# Substitutions in a nanobody designed against a YlxR domain-containing protein

Target, a YlxR domain-containing protein from the Terrabacteria group: MKAKKVPLRQCIGCMEGKPKKELIRIVRTPDGEIKIDRTGKAAGRGAYLCDCMECLNKAQKKKALNRAFQQDIGDEIYGKLYEELKNNG

Starting nanobody, numbered sequentially rather than by an antibody scheme: EVQLVESGGGLVQPGRSLTLSCAASGFAVEFYYMGWYRQAPGKQRELVAAILNTAIKYADSVKGRFTISRDNAKNSIYLQMNSLRPEDTALYYCARRERGLYGYEYFYWGQGTQVTVSS

Predicted structure:
């Protein structure tokens, strides 16, 4: 019997609920590094995002990562995330 | 609603050229991983060319012959196919690809446009 309900997570950019596996994860590791986690297995606090630059742009404009990680997230970190998104696409 | 509409396919002789077009609606192509894929009868669908921002990628079998491009104002992507060969015969699809966790891939596909290269 297939599962009757697929777990959903909300993209922090567009705010749409999607199956977890359809999203990428932005994680803050125990060492404090903020990076993209495509494995789902990285340790640390995570937030979910659609795999697109539009949703990262939306998240940046509304400071969604500040709220998710309870810290100020500077443009340098977003620049790193953009490069990770672009290079792995 | 995300929609992708391909056009430009046809029957051509080997060595000739075709340009495929893909008009997108419901999203802006400049922000997404966009690509051309093809499927020959009895074979799996394979990547031909992809574009994300300024990064471009080609299958080895088409390098130097095919060129992908994007026109943000027309919200479209294109595939210029030069020096066509019989083995390029396939149904060509425009797609938006997203990757998720665990290696999951999700695609929004167009209907496909047939390219037939025959003497």
């Amino acid at each position: 019997m297939k599962a009757k309900k697929v777990p959903l997570r909300q993209c922090i950019g567009c705010m749409e609920g999607k199956p977890k596996k359809e999203l990428i994860r932005i994680v803050r590791t125990p060492d404090g590094e903020i990076k993209i986690d495509r494995t789902g297995k990285a340790a640390g606090r995570g937030a979910y995002l659609c795999d697109c630059m539009e949703c990262l742009n939306k998240a940046q404009k509304k400071k969604a990562l500040n709220r998710a990680f309870q810290q100020d997230i500077g443009d340098e970190i977003y620049g790193k995330l953009y490069e990770e998104l672009k290079n792995n696409g | 609603e995300v929609q992708l509409v391909e056009s430009g396919g046809g029957l051509v002789q080997p060595g000739r050229s075709l340009t495929l077009s893909c008009a997108a609606s419901g999203f802006a192509v400049e922000f997404y991983y966009m690509g051309w894929y093809r499927q020959a009868p009895g074979k799996q669908r394979e990547l031909v060319a992809a574009i994300l921002n300024t990064a471009i990628k080609y299958a080895d079998s088409v390098k130097g012959r095919f060129t992908i491009s994007r026109d943000n104002a027309k919200n479209s992507i294109y595939l210029q196919m030069n020096s066509l060969r019989p083995e390029d015969t396939a149904l060509y699809y425009c797609a938006r690809r997203e990757r998720g966790l665990y290696g999951y891939e999700y695609f929004y596909w167009g209907q496909g446009t047939q390219v037939t290269v025959s003497s």

All structures and effects on binding were computed, not measured, and reflect how a structure prediction model judged each interface.

## F31→L

The CDR1 substitution F31→L was predicted to strengthen binding, and this variant became the reference. Like phenylalanine, leucine rested against target M53 and E54 and shared a backbone hydrogen bond with M53. The unchanged contacts did not explain the gain, although a smaller aliphatic group may have fitted better beside the methionine.

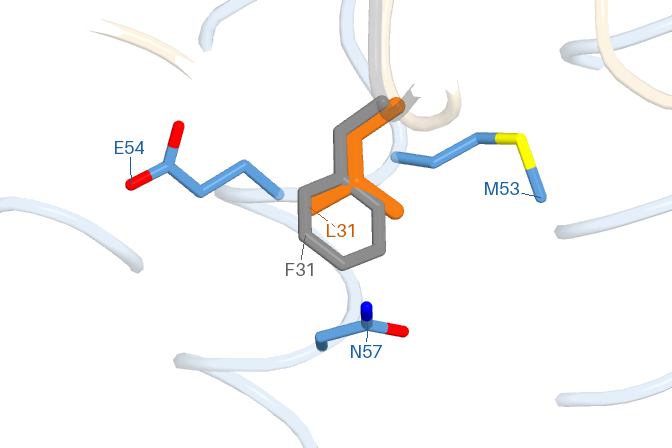
F31→L beside target M53, E54 and N57, with the old side chain gray, the new one orange and target residues blue. Each close-up shows one of several predicted models, with close polar atoms joined by dashes; the text follows the consensus of the predictions, so the two can differ.

## Y32→F

At the next position, Y32→F was predicted to weaken binding greatly. The tyrosine had lain against target C52 and E54 and formed a hydrogen bond to E54. With phenylalanine, the nanobody could not be placed confidently on the target. Since the two residues differ only by a hydroxyl, that group's bond to the glutamate was probably important.

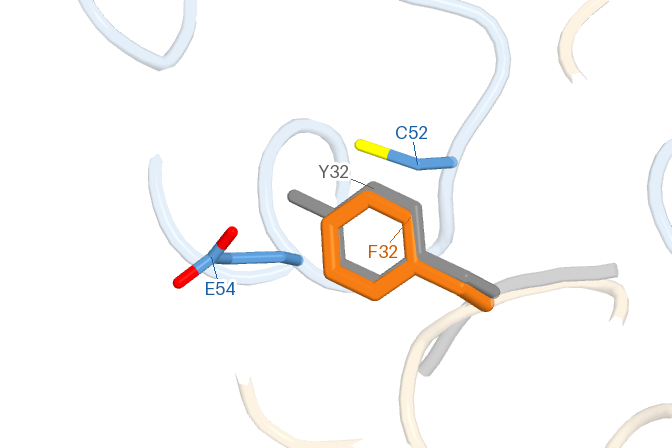
Y32→F with target C52 and E54.

## L101→N

In CDR3, L101→N was predicted to be severely damaging. Leucine had occupied a pocket formed by target K20, I24, R25, R38, G40 and Y48. Asparagine kept the main-chain hydrogen bonds with target K21 and L23 and added bonds to the backbone of K20 and L23, but its packing was limited to R38. The new polar bonds apparently could not replace the lost nonpolar contact.

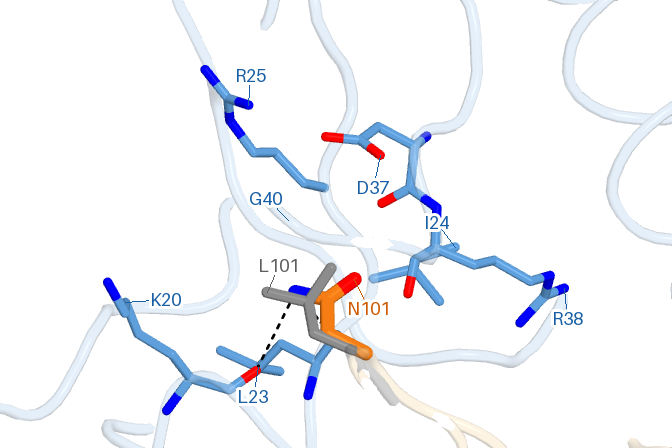
L101→N among target K20, L23, I24, R25, R38 and G40.

## Y102→E

The neighbouring substitution Y102→E was predicted to impair binding. Glutamate preserved the backbone hydrogen bond with target R38 and the contact with T39, while exchanging a hydrogen bond to K20 for a salt bridge with K41. Binder R99 also lost its backbone bond to target D51. An exposed ion pair often contributes little in water, and this one may have been worth less than the aromatic ring.

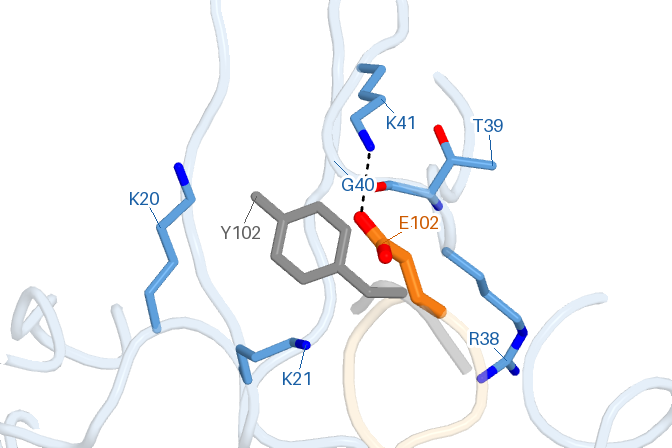
Y102→E near target K20, R38, T39 and K41.

## L31→H

Back in CDR1, L31→H was predicted to weaken binding. Histidine retained the backbone hydrogen bond with target M53 and still touched E54, but no longer nestled against M53. The polar imidazole was probably a poorer partner for methionine, and leucine stayed in the reference.

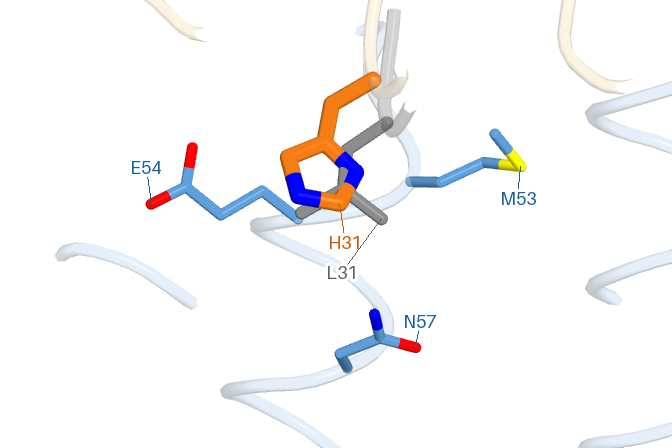
L31→H alongside target M53, E54 and N57.

## Y104→R

The CDR3 variant Y104→R was predicted to impair binding severely. Tyrosine had leaned on target K21 and E22, whereas arginine yielded no reliable model of the complex. One plausible cause was the added positive charge near target K20 and K21, despite the adjacent glutamate.

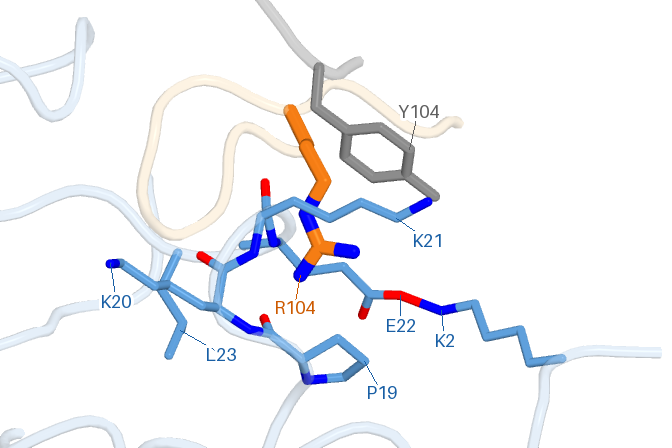
Y104→R laid onto the reference pose, near target K20, K21 and E22.

## R97→F

R97→F, near the start of CDR3, was predicted to be highly damaging. In the reference, arginine donated a hydrogen bond to the backbone of target N88, close to the C terminus. The variant's binding geometry was uncertain, but a phenyl ring can supply neither that bond nor a charge, which may account for the result.

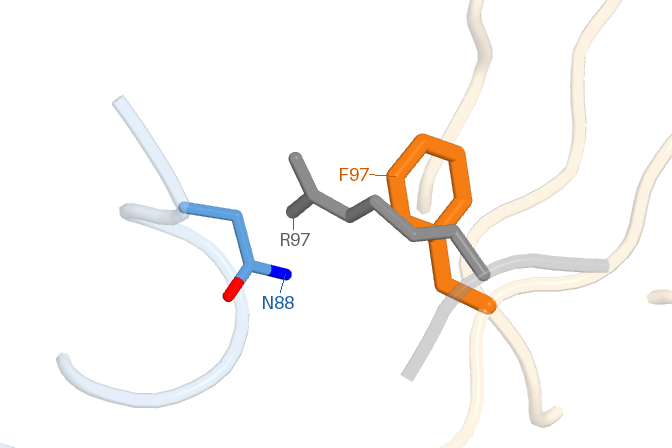
R97→F superimposed on the reference pose, with target N88.

## G100→D

Introducing G100→D in CDR3 was predicted to weaken binding sharply. Glycine had only grazed target K21, E22, L23, I24 and R38, and the aspartate variant had no dependable placement. The loop may have passed too close to the target to admit a side chain, or needed a backbone conformation that favors glycine.

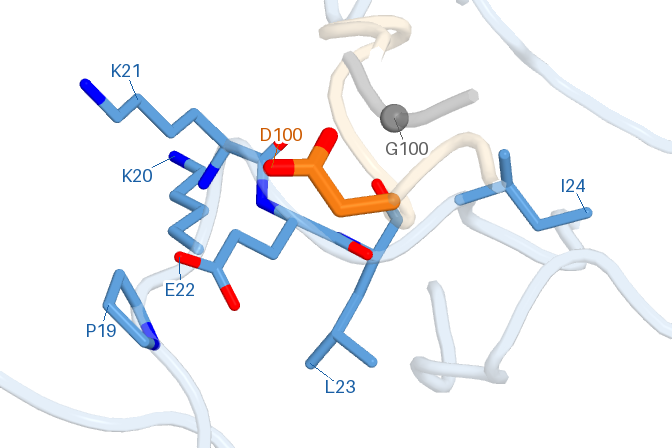
G100→D laid onto the reference pose, beside target P19 through I24.

## R97→N

R97→N was predicted to impair binding greatly. Unlike phenylalanine, asparagine has a side chain that can donate hydrogen bonds, yet it too left the complex poorly defined. Polarity alone thus seemed insufficient: engaging the backbone at target N88 probably required arginine's reach, its charge or both.

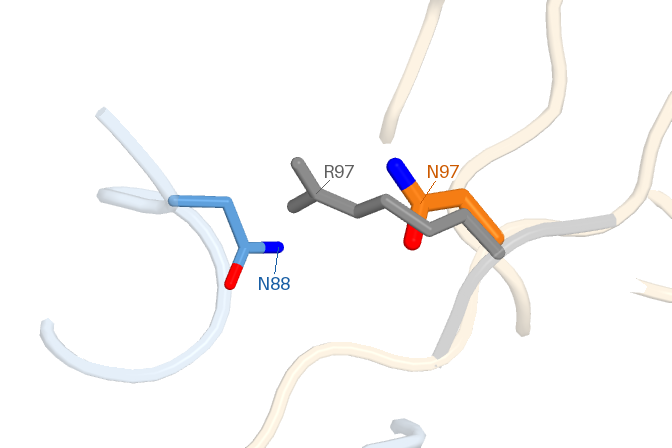
R97→N overlaid on the reference pose, with target N88.

## Y33→R

The CDR1 substitution Y33→R was predicted to improve binding, and it joined L31 in the reference. Tyrosine had made only glancing contact with target N88. Arginine formed a salt bridge with target D51 and a hydrogen bond to the backbone of L85, while binder R99 gained contact with target G89. These interactions apparently outweighed the cost of approaching the positive charge of target R38.

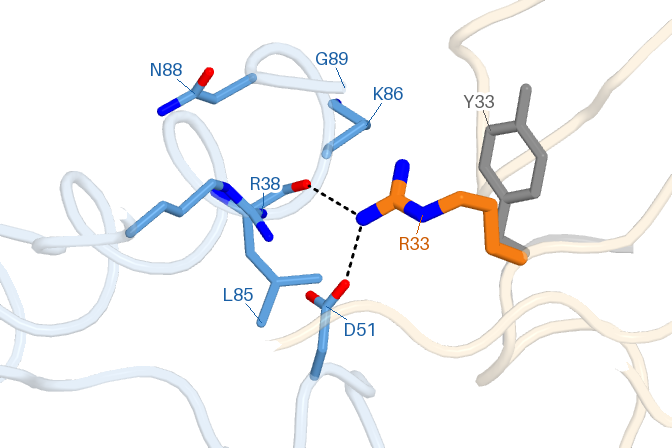
Y33→R among target R38, D51, L85, N88 and G89.

## Y102→F

Y102→F was predicted to be tolerated, with little change in binding, and the reference kept tyrosine. Phenylalanine lost the hydrogen bond to target K20 but lay against that lysine instead, retaining the contacts with K21 and T39 and the backbone bond with R38. Together with the glutamate variant, this suggested that the ring mattered more than its hydroxyl, in contrast to binder Y32.

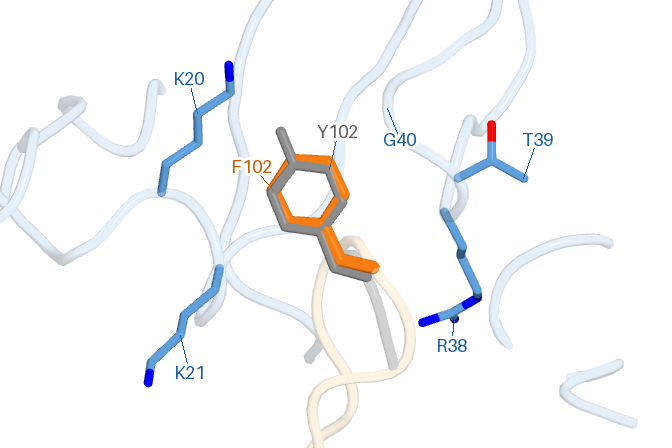
Y102→F with target K20, K21, R38 and T39.

## L101→G

Removing a side chain through L101→G was predicted to weaken binding. The main-chain hydrogen bonds with target K21 and L23 survived, but leucine's contacts with K20, I24, R38 and Y48 disappeared. Binder Y102 also lost its hydrogen bond to target K20. Backbone pairing seemed to hold the loop in place without compensating for the vacant pocket.

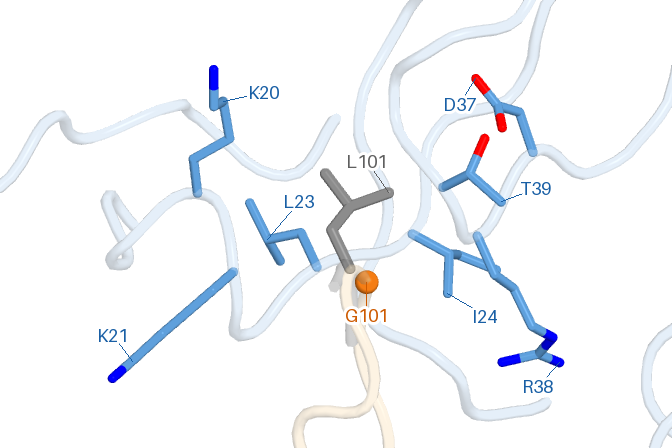
L101→G amid target K20, K21, L23, I24 and R38.

## L101→D

At the same position, L101→D was predicted to be very damaging. Aspartate maintained the backbone pairing and added a hydrogen bond to the main chain of target G40, but gave up leucine's packing. Although target K20 and R38 are basic, they probably lined the pocket with their hydrocarbon segments. Stripping water from a carboxylate without providing a salt bridge could explain why aspartate fared worse than glycine.

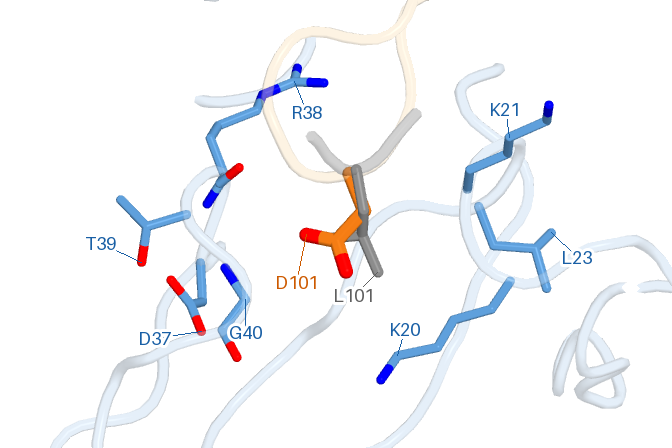
L101→D beside target K20, K21, L23, R38 and G40.

## L101→W

The bulkier substitution L101→W was predicted to impair binding severely. Tryptophan touched target K20, K21, R25, G40 and Y48 but lost leucine's contacts with I24 and R38. Next to it, binder Y102 lost its hydrogen bond to target K20 and its contact with K21. The indole was probably too large or too flat to fit without disturbing the loop.

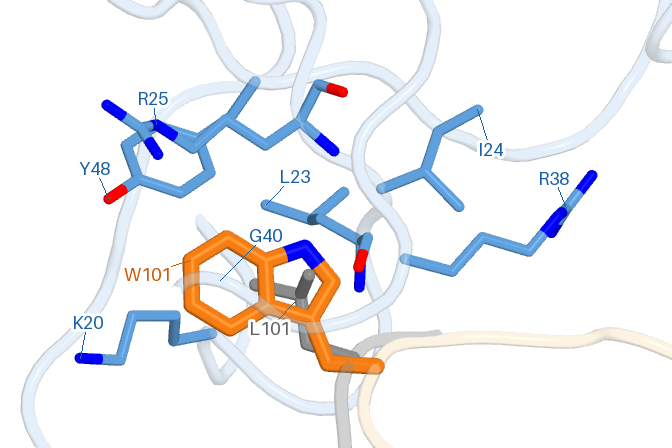
L101→W among target K20, I24, R25, R38, G40 and Y48.

## N53→D

In CDR2, N53→D was predicted to be advantageous, and it was carried forward with L31 and R33. Asparagine had already sat against target M53 and K86. Aspartate, nearly identical in shape, kept those contacts and added a salt bridge with K86. The gain likely came from supplying a complementary charge where the side chain already fitted.

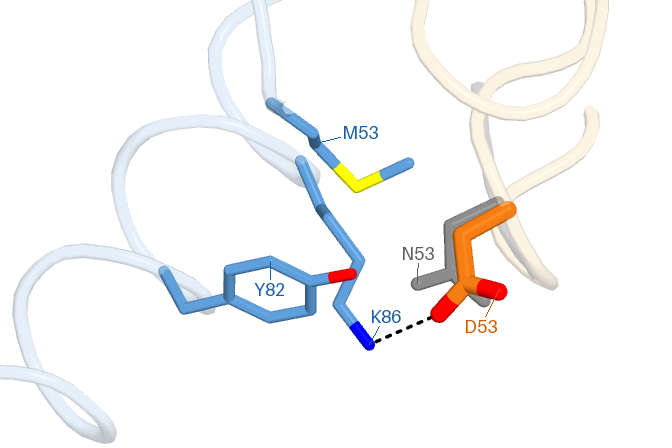
Binder N53→D with target M53, Y82 and K86.

## L101→N in the updated reference

Repeated with binder R33 and D53 present, L101→N was predicted to weaken binding, though less steeply than before. Asparagine preserved the backbone bonds with target K21 and L23 but lost leucine's contacts with K20, R38 and Y48. New contacts from binder Y102 to target K20 and G40 apparently did not offset a polar amide in this pocket.

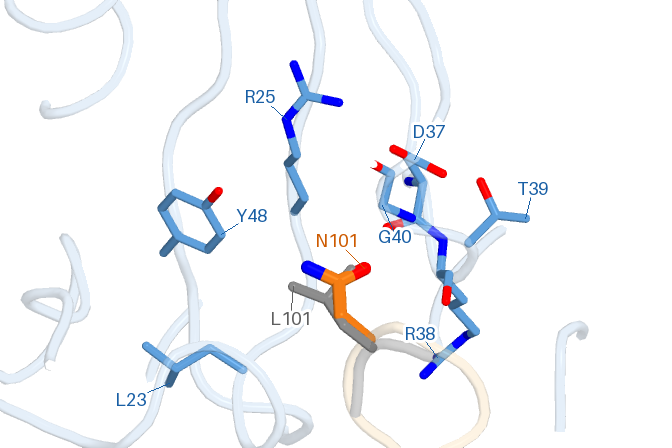
L101→N near target L23, R25, R38, G40 and Y48.

## G100→N

G100→N was predicted to be highly damaging. Where glycine had lightly brushed target K21 through I24 and R38, asparagine left the nanobody's position in doubt. Because a neutral residue fared much as aspartate had, limited space or backbone geometry was a likelier explanation than charge.

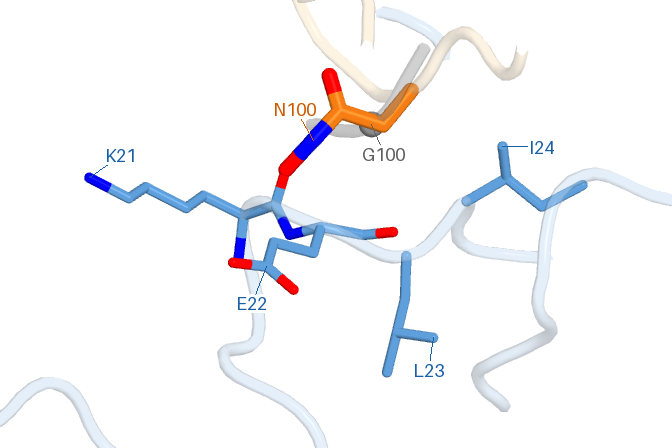
G100→N beside target K21, E22, L23 and I24.

## R99→D

The CDR3 charge reversal R99→D was predicted to weaken binding greatly. Arginine had used its main chain to bond with target R38 and D51, rested against R38 despite their like charges, and formed a hydrogen bond to the backbone of N88. No trustworthy arrangement emerged for the variant. Aspartate may have been too short to reach target N88, or been repelled by D51.

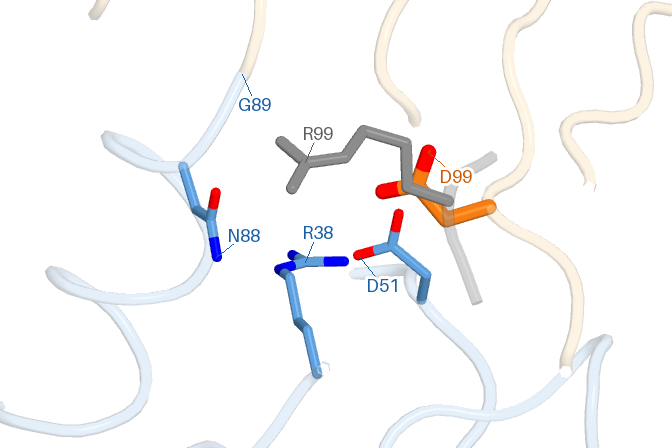
R99→D laid onto the reference pose, with target R38, D51, N88 and G89.

## Y104→Q

Y104→Q was predicted to leave binding essentially unchanged and was not carried forward. Glutamine kept tyrosine's contact with target K21 but not with E22, and binder Y106 gained contact with target K21. The ring therefore seemed dispensable, consistent with charge having been the problem for arginine here.

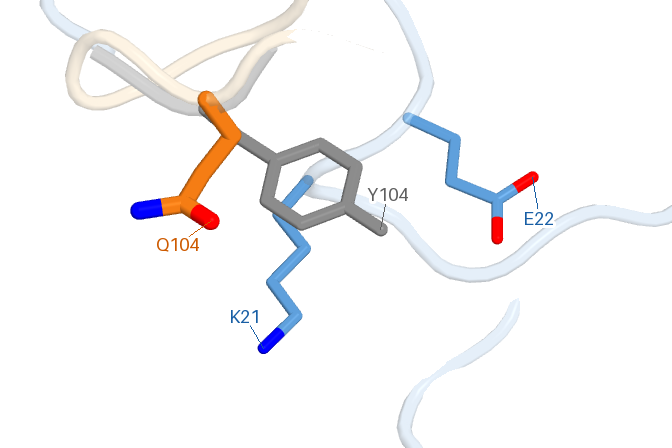
Y104→Q next to target K21 and E22.

## The design with F31→L + Y33→R + N53→D

The best design overall carried F31→L + Y33→R + N53→D. Together these substitutions were predicted to strengthen binding greatly over the starting nanobody, and the interface was modelled with confidence.

Its sequence: EVQLVESGGGLVQPGRSLTLSCAASGFAVELYRMGWYRQAPGKQRELVAAILDTAIKYADSVKGRFTISRDNAKNSIYLQMNSLRPEDTALYYCARRERGLYGYEYFYWGQGTQVTVSS

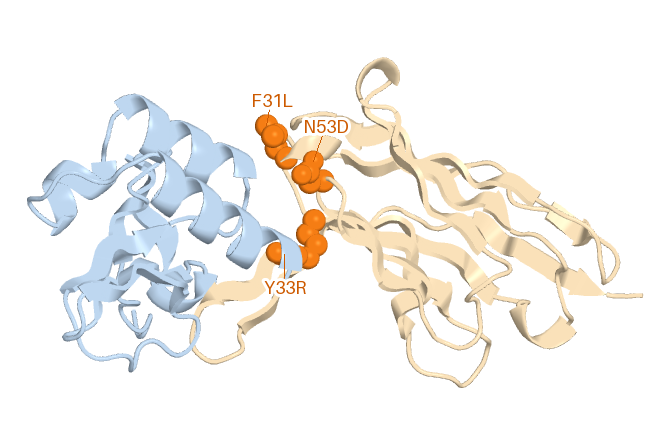
The whole complex, with the target pale blue, the nanobody pale orange and the side chains from F31→L + Y33→R + N53→D as orange spheres.

## What the target wants from a binder

In CDR3, the predictions favored glycine at 100 and a medium-sized hydrophobic residue, leucine, at 101, paired with the target backbone and filling the pocket between target K20, R38 and Y48. They also favored an aromatic ring at 102, and arginines at 97 and 99 reaching the target's C-terminal backbone. Binder position 104 accepted either tyrosine or glutamine.

In CDR1 and CDR2, they favored leucine at 31 against target M53, tyrosine at 32 with its hydroxyl available to target E54, and complementary charges: arginine at 33 for target D51 and aspartate at 53 for target K86.

The predictions argued against removing the binder's hydroxyl at 32, replacing the arginines at 97 or 99, adding a side chain at 100, or making 101 tiny, polar, acidic or oversized. Histidine at 31, glutamate at 102 and arginine at 104 were also disfavored. New salt bridges accompanied predicted gains where the original contacts were preserved or had been slight, but new polar bonds did not make up for losing a well-fitted leucine or aromatic ring.